# Changes to a minibinder against a DUF4304 domain-containing protein

The target was a DUF4304 domain-containing protein from Methanosarcinales, possibly a single domain of a longer chain. Its site lay mainly on β-strands, flanked by helix and loop residues.

Target sequence: MELIEKELKNVVEVLRKWDIFRIEYKRAFIRGDGLPMLYVKAKSDKYYVHIEGIIKEQELKCYIKLTEDNKNKHSHKDEIIGWDNLYEDRPHIHFNEDEKREYREDEISWDEIKETIIKIMREGE

Starting minibinder, 81 residues: MKTLTIEEVKERVEELFKEYPGEKFPEALRLNYKGKVIDITIAVDEDGAFVLKTPTVSEEKEEAVMEMFDELEELYFELNQ

In silico complex, binder last:
């Protein structure tokens, strides 16, 4: 529980530094297999950022998505774009409109995610 | 400790948001959800965010806990628009 609370606070601090979204929801628990899980959702205007995290080997791995839908369901159909550092061997970006994936060699940084979100929100005014 | 129904827990969630905005101290609840006894903590934190936490969940209860999360989260989001 202590490590998951620390990582939840770290994610919240990232969002606070972005100064774009208001945090609306936080969830935390430890699965039956011992994996700590967290989820954070935040809103700005019509946009929602969803952050799903799992702590593997003392390290937080996240899947982040941007939507116009406030539902917490894990679905690619409602996402504008998704950044997946969590679910596959290689980090990748989901483009829901085309269901295409762009694979990366390294983890996708919070800074890149922030900048892409800003571009999308500006273009969707 | 009284074991609540999901409907009684939903009433407690609604109460967190009816009076006025601001932080609400954590409330520990026990509910029976689909035949599983689940302990949860609900709160509104200093950011005004709804917070939902459970202690370590046994594998036997995990599916029910995830369904409970979905149901309470949907209620929260309906209350916020």
């Amino acid at each position: 529980m202590e490590l998951i609370e620390k990582e939840l606070k770290n994610v919240v601090e990232v969002l606070r530094k972005w100064d774009i979204f208001r945090i609306e929801y936080k969830r935390a628990f430890i699965r039956g297999d011992g994996l700590p899980m967290l989820y954070v959702k935040a809103k700005s205007d019509k946009y929602y950022v969803h952050i799903e995290g799992i702590i593997k080997e003392q390290e937080l791995k996240c899947y982040i998505k941007l939507t116009e839908d406030n539902k917490n369901k894990h679905s690619h159909k409602d996402e504008i774009i998704g950044w997946d550092n969590l679910y596959e061997d290689r980090p990748h970006i989901h483009f829901n409109e085309d269901e295409k994936r762009e694979y990366r060699e390294d983890e996708i940084s919070w800074d890149e995610i922030k900048e892409t979100i800003i571009k999308i929100m500006r273009e969707g005014e | 400790m009284k074991t609540l129904t999901i409907e009684e827990v939903k009433e407690r969630v609604e109460e967190l948001f009816k009076e006025y905005p601001g932080e609400k101290f954590p409330e520990a609840l026990r509910l029976n959800y689909k035949g599983k006894v689940i302990d949860i903590t609900i709160a509104v934190d200093e950011d005004g965010a709804f917070v939902l936490k459970t202690p370590t969940v046994s594998e036997e209860k995990e599916e029910a806990v995830m369904e409970m999360f979905d149901e309470l989260e949907e209620l929260y989001f309906e209350l916020n628009q």

The binder's third strand paired with the target backbone at Glu24, Lys26 and Ala28, while its second helix lay against target residues including Tyr25, Arg27 and Phe29. Binder Asp45 formed a salt bridge with target Lys26, as did Glu46 and Asp47 with target Arg16.

All structures, and all gains, losses and ties, were computed rather than measured. Each variant was built on the running best and compared with it.

## Thr54→Val and Glu74→Gln

This variant scored level with the starting design, which remained the running best. Binder strand position 54 kept its backbone hydrogen bond to target Ala28, which needs no threonine hydroxyl. Helix position 74 only grazed target Lys71, charged or not.

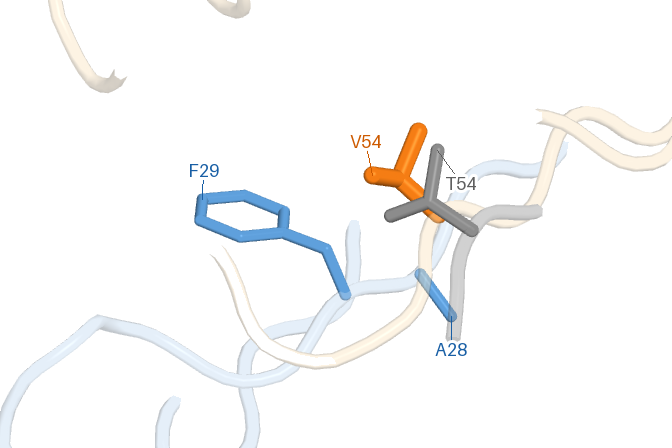
Thr54→Val beside target Ala28 and Phe29, with the old side chain gray, the new one orange and target residues blue. Only one of the repeated predictions is pictured each time, with dashes for its possible hydrogen bonds; the text goes by what most predictions agree on, which may be fewer bonds.

## Leu52→Arg

Leu52→Arg was predicted to diminish binding sharply, and no reliable complex emerged. The binder's leucine had rested on target Tyr25 while its backbone bonded to Lys26 and Ala28. A long, positive side chain probably suited neither that greasy contact nor the nearby target Lys26 and Arg27.

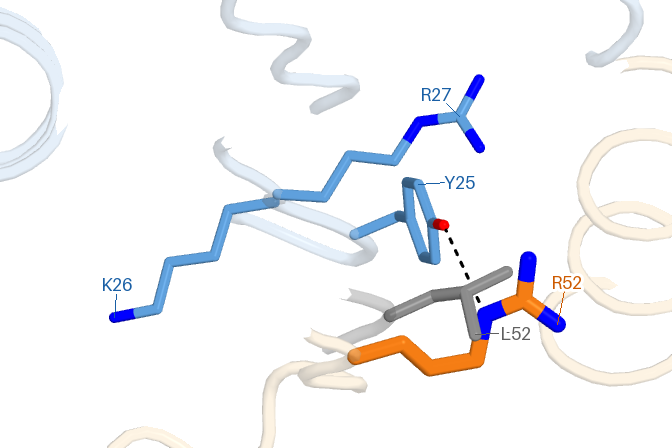
Leu52→Arg with target Tyr25, Lys26 and Arg27.

## Leu52→Ile and Glu59→Asp

Together these scored above the running best and were carried forward. Ile52 preserved the packing on target Tyr25 and both backbone bonds. In the helix, Asp59 only brushed target Gly32 and Asp33, where glutamate had packed on Gly32, and binder Glu62 lost its hydrogen bond to the Gly32 backbone. Isoleucine's preference for strands may have helped, but neither change was tested alone.

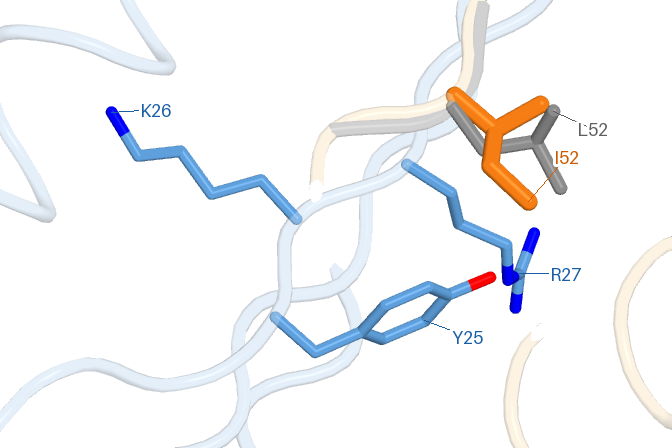
Leu52→Ile with target Tyr25, Lys26 and Arg27.

## Glu46→Gln and Asp47→Leu

The pair scored far below the running best and could not be placed with confidence. Both binder loop acids had formed salt bridges with target Arg16. Neutral replacements could not, suggesting that negative charge helped anchor the loop, though each acid's share was unresolved.

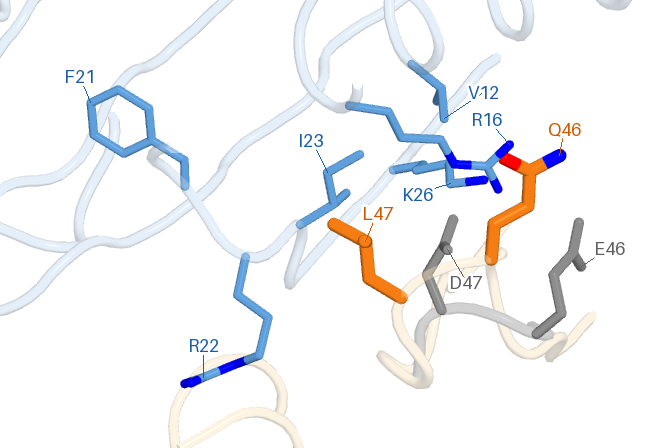
Glu46→Gln and Asp47→Leu, laid onto the earlier design's pose, near target Arg16, Arg22 and Ile23.

## Pro55→Met and Phe77→Leu

These changes were predicted to diminish binding. Loop position 55 hardly reached target Ile30 as either residue. In the running best, helix residue Phe77 had covered target Glu24, Tyr25 and Lys41, whereas leucine met only Asn70. Losing the ring's broad surface, or proline's rigidity, could have been responsible.

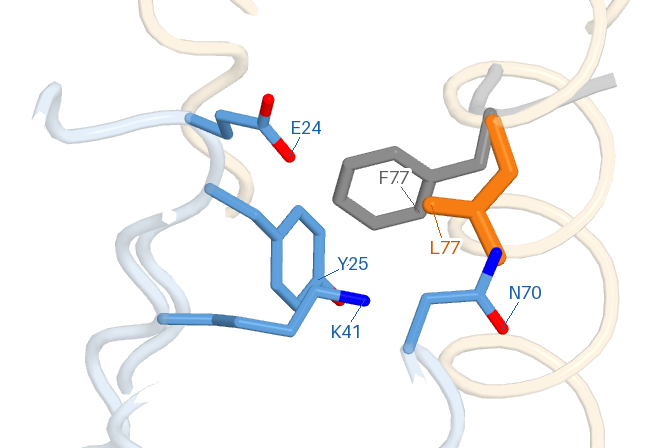
Phe77→Leu among target Glu24, Tyr25, Lys41 and Asn70.

## Ala49→Ile

With Ala49→Ile, the design fell far below the running best. This strand alanine had sat against target Ile23 and Glu24; isoleucine met Ile23, Tyr25 and Lys26. Binder Asp47 gained packing on target Arg16, and Glu62 regained its bond to target Gly32. However, binder Phe50 lost its backbone bond to Glu24, Glu46 its bridge to Arg16, and Phe77 its contact with Lys41. The extra bulk apparently pried open this end of the strand pairing.

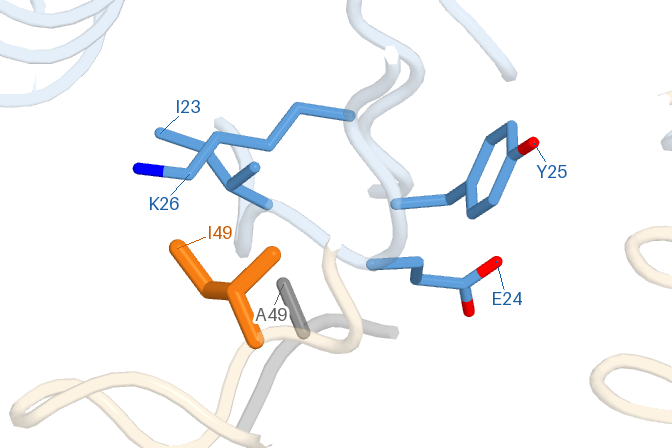
Ala49→Ile against target Ile23, Glu24, Tyr25 and Lys26.

## Phe69→Leu

Predicted binding diminished steeply with Phe69→Leu, leaving the binder's position uncertain. The ring had reached from the helix to target Arg27 and Phe29. An aromatic face can lie against both arginine and another ring, which smaller, nonaromatic leucine probably could not reproduce.

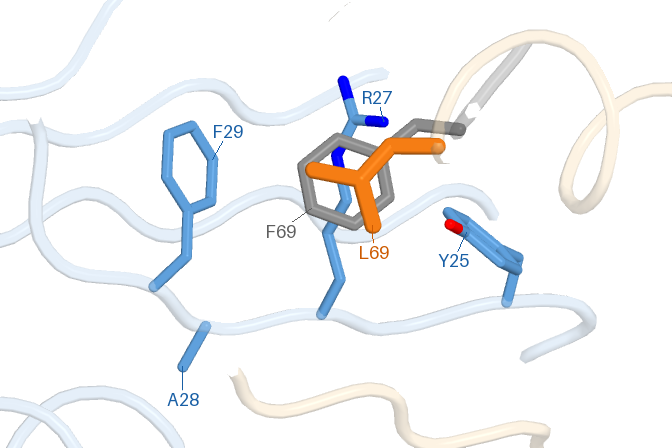
Phe69→Leu near target Tyr25, Arg27 and Phe29.

## Thr54→Ala

Thr54→Ala was predicted to boost binding and joined the running best. Its backbone bond to target Ala28 persisted, while binder Phe77 lost contact with target Lys41, so the contacts did not explain the gain. Since similarly sized valine had tied with threonine in a paired variant, a smaller side chain may have let the strands settle more comfortably.

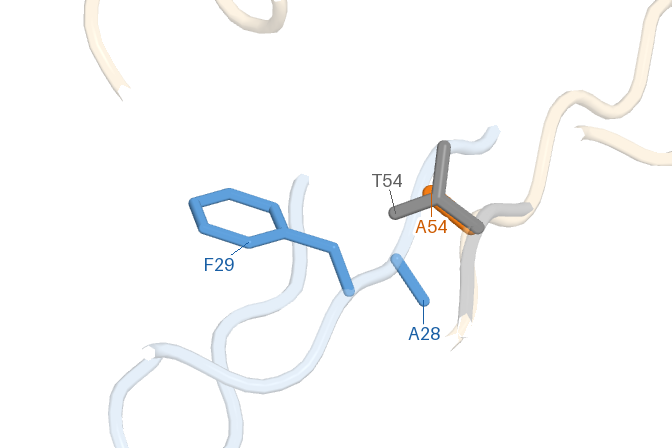
Thr54→Ala beside target Ala28 and Phe29.

## Val51→Pro and Phe69→Val

This variant scored far below the running best, with no dependable binding arrangement. Binder Val51 had packed on target Lys26, and proline, lacking a backbone NH, tends to disrupt strands. Val69 also removed the ring from target Arg27 and Phe29. Given the leucine result there, that change alone might have sufficed.

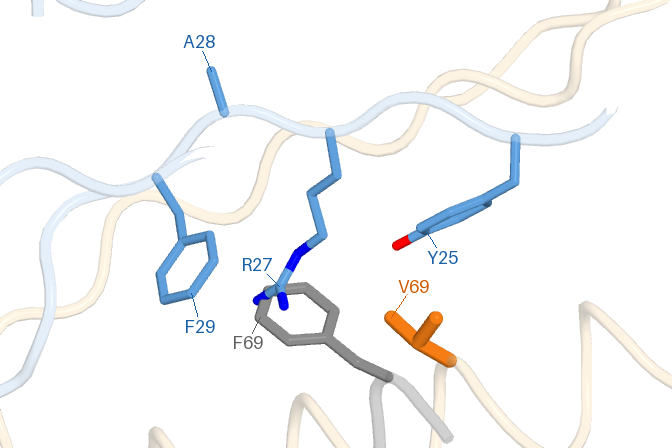
Phe69→Val near target Tyr25, Arg27 and Phe29.

## Asn80→Leu

Asn80→Leu scored below the running best. Near the helix's end, asparagine had made no lasting target contact, whereas leucine packed on target Glu24. Meanwhile, a salt bridge that had formed between binder Glu74 and target Lys71 disappeared. A greasy contact with an acidic residue was perhaps poor compensation.

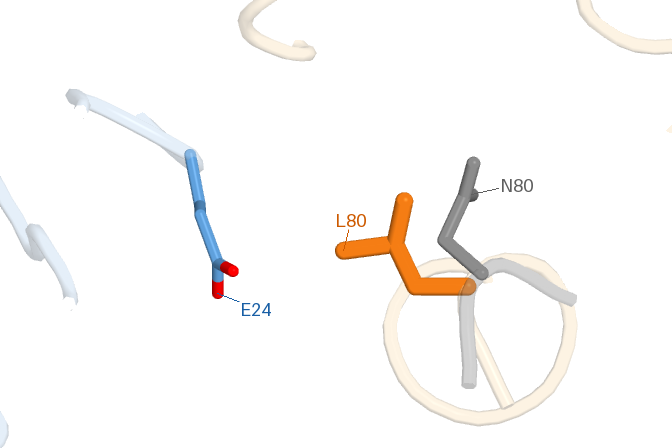
Asn80→Leu beside target Glu24.

## Glu62→Leu and Tyr76→Phe

The combination was predicted to boost binding, and both helix changes were kept. Glu62 had lain against target Arg31; leucine instead packed on target Phe29, joining binder Met66 and Phe69 around that ring. Position 76, without its hydroxyl, went from packing on target Glu24 to skimming it. A fuller hydrophobic cluster was a plausible explanation, although no variant separated the changes.

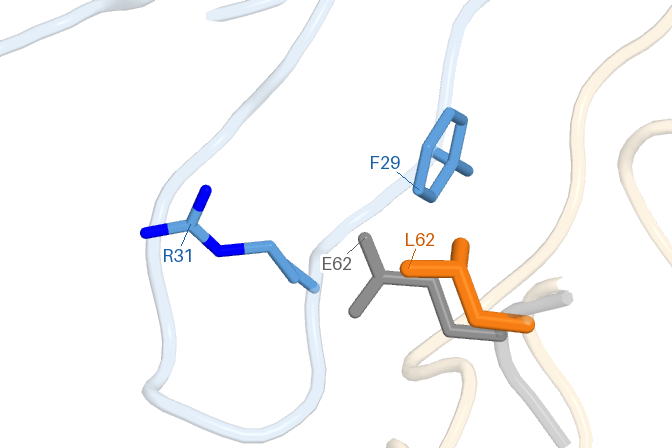
Glu62→Leu with target Phe29 and Arg31.

## Val57→Leu and Glu73→Asp

A large drop in predicted binding followed these changes, and the complex became uncertain. Binder loop residue Val57 had packed on target Phe29 and made backbone bonds to Ile30 and Gly32. Helix residue Glu73 had lain on target Tyr25 and formed a salt bridge with Lys41. Leucine may have crowded the loop, or the shorter aspartate may have fallen short of its partners.

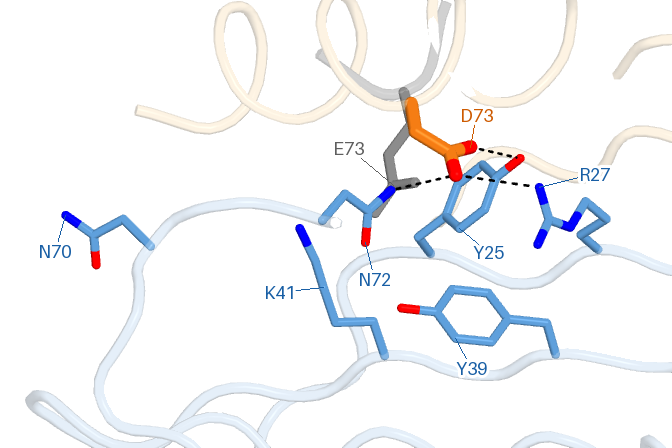
Glu73→Asp among target Tyr25, Arg27, Tyr39 and Lys41.

## Asp70→Gln

Asp70→Gln left predicted binding essentially unchanged and was not retained. Neither side chain at this helix position held a persistent target contact, consistent with its charge mattering little.

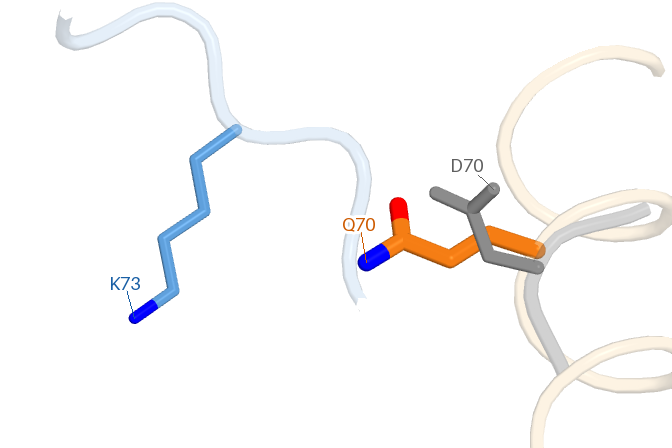
Binder Asp70→Gln with target Lys73.

## Asp47→Asn and Phe50→Lys

The variant ranked far below the running best and yielded no trustworthy complex. Asn47 removed a charge that had paired with target Arg16. Binder Phe50 had packed on target Tyr25 while its backbone bonded to Glu24 and Lys26. Lysine could in principle keep those bonds, but lacked the ring and added positive charge to a basic site. Either change could have contributed.

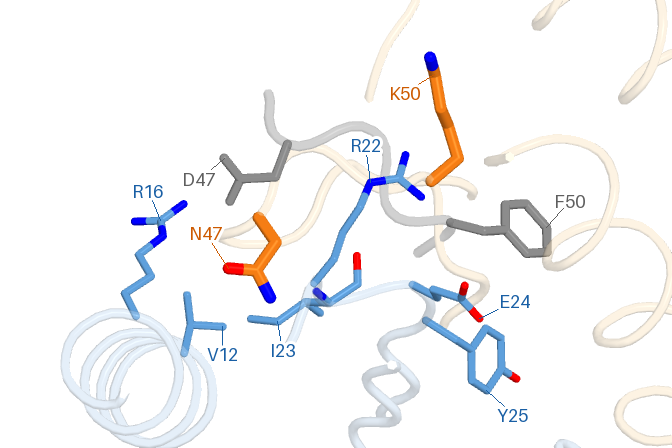
Asp47→Asn and Phe50→Lys, laid onto the earlier design's pose, near target Arg16, Glu24 and Tyr25.

## Asp45→Arg and Phe69→Leu

These were predicted to diminish binding greatly, with no convincing placement on the target. Arg45 replaced the acid that had paired with target Lys26, probably turning attraction into repulsion. Leu69 again removed the ring from target Arg27 and Phe29. Because it had already been severely damaging alone, the charge reversal's own cost remained unknown.

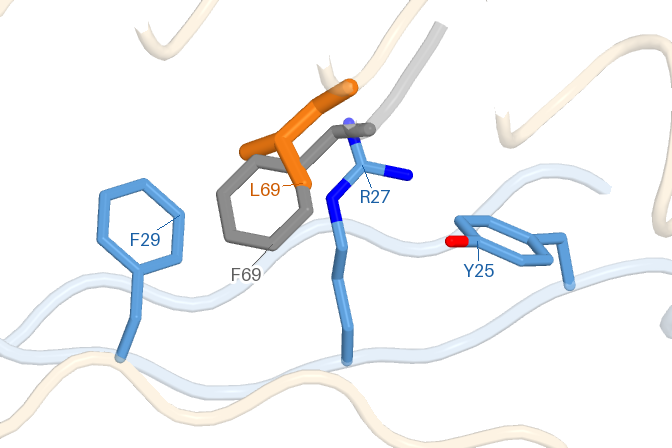
Phe69→Leu with target Tyr25, Arg27 and Phe29.

## Asp45→Pro and Ile52→Val

This pair scored well below the running best, a large loss. Pro45 scarcely met target Lys26, ending that salt bridge, and binder Glu46 lost its bridge to target Arg16. Val52 kept its backbone bonds but no longer packed on target Tyr25. A new hydrogen bond involving the backbone, between binder Phe69 and target Tyr25, apparently could not offset these losses, which neither change could be blamed for alone.

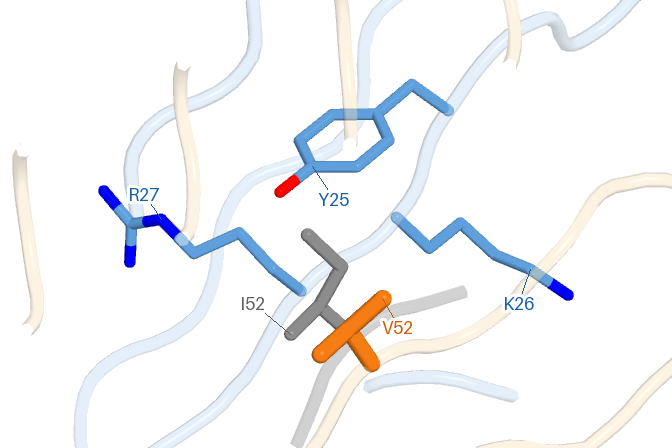
Ile52→Val with target Tyr25, Lys26 and Arg27.

## What the predictions favor

The overall best carried Leu52→Ile, Thr54→Ala, Glu59→Asp, Glu62→Leu and Tyr76→Phe. It scored far above the starting design, with a confidently modelled interface.

Final sequence: MKTLTIEEVKERVEELFKEYPGEKFPEALRLNYKGKVIDITIAVDEDGAFVIKAPTVSDEKLEAVMEMFDELEELFFELNQ

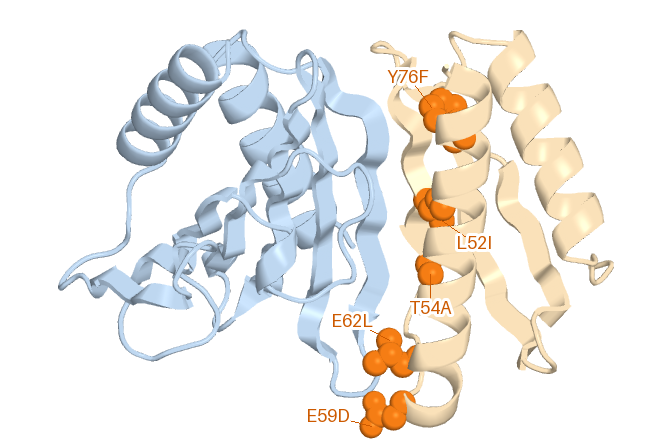
The whole final complex, with the target pale blue, the binder pale orange and side chains differing from the start as orange spheres.

The predictions favored a binder that paired with the target's backbone, through positions 50, 52 and 54 along target Glu24 to Ala28, and through Val57 at target Ile30 and Gly32. Small alanines suited positions 49 and 54. Phe50 and an isoleucine or leucine at 52 supplied hydrophobic cover for target Tyr25.

Target Phe29 was best served by a nonpolar cluster of binder Val57, Leu62, Met66 and Phe69. The ring at 69, which also covered target Arg27, was the best-supported requirement in that cluster. Around this core, the favored designs kept acids facing target bases: Asp45 at Lys26, Glu46 and Asp47 at Arg16, and Glu73 at Lys41. Binder Lys53 complemented target Glu5.

Single changes argued against bulk at binder position 49, arginine at 52, and leucine at 69 or 80. Paired changes suggested, less firmly, avoiding proline in the strands, removal or shortening of the bridging acids, and loss of the rings at 50 and 77.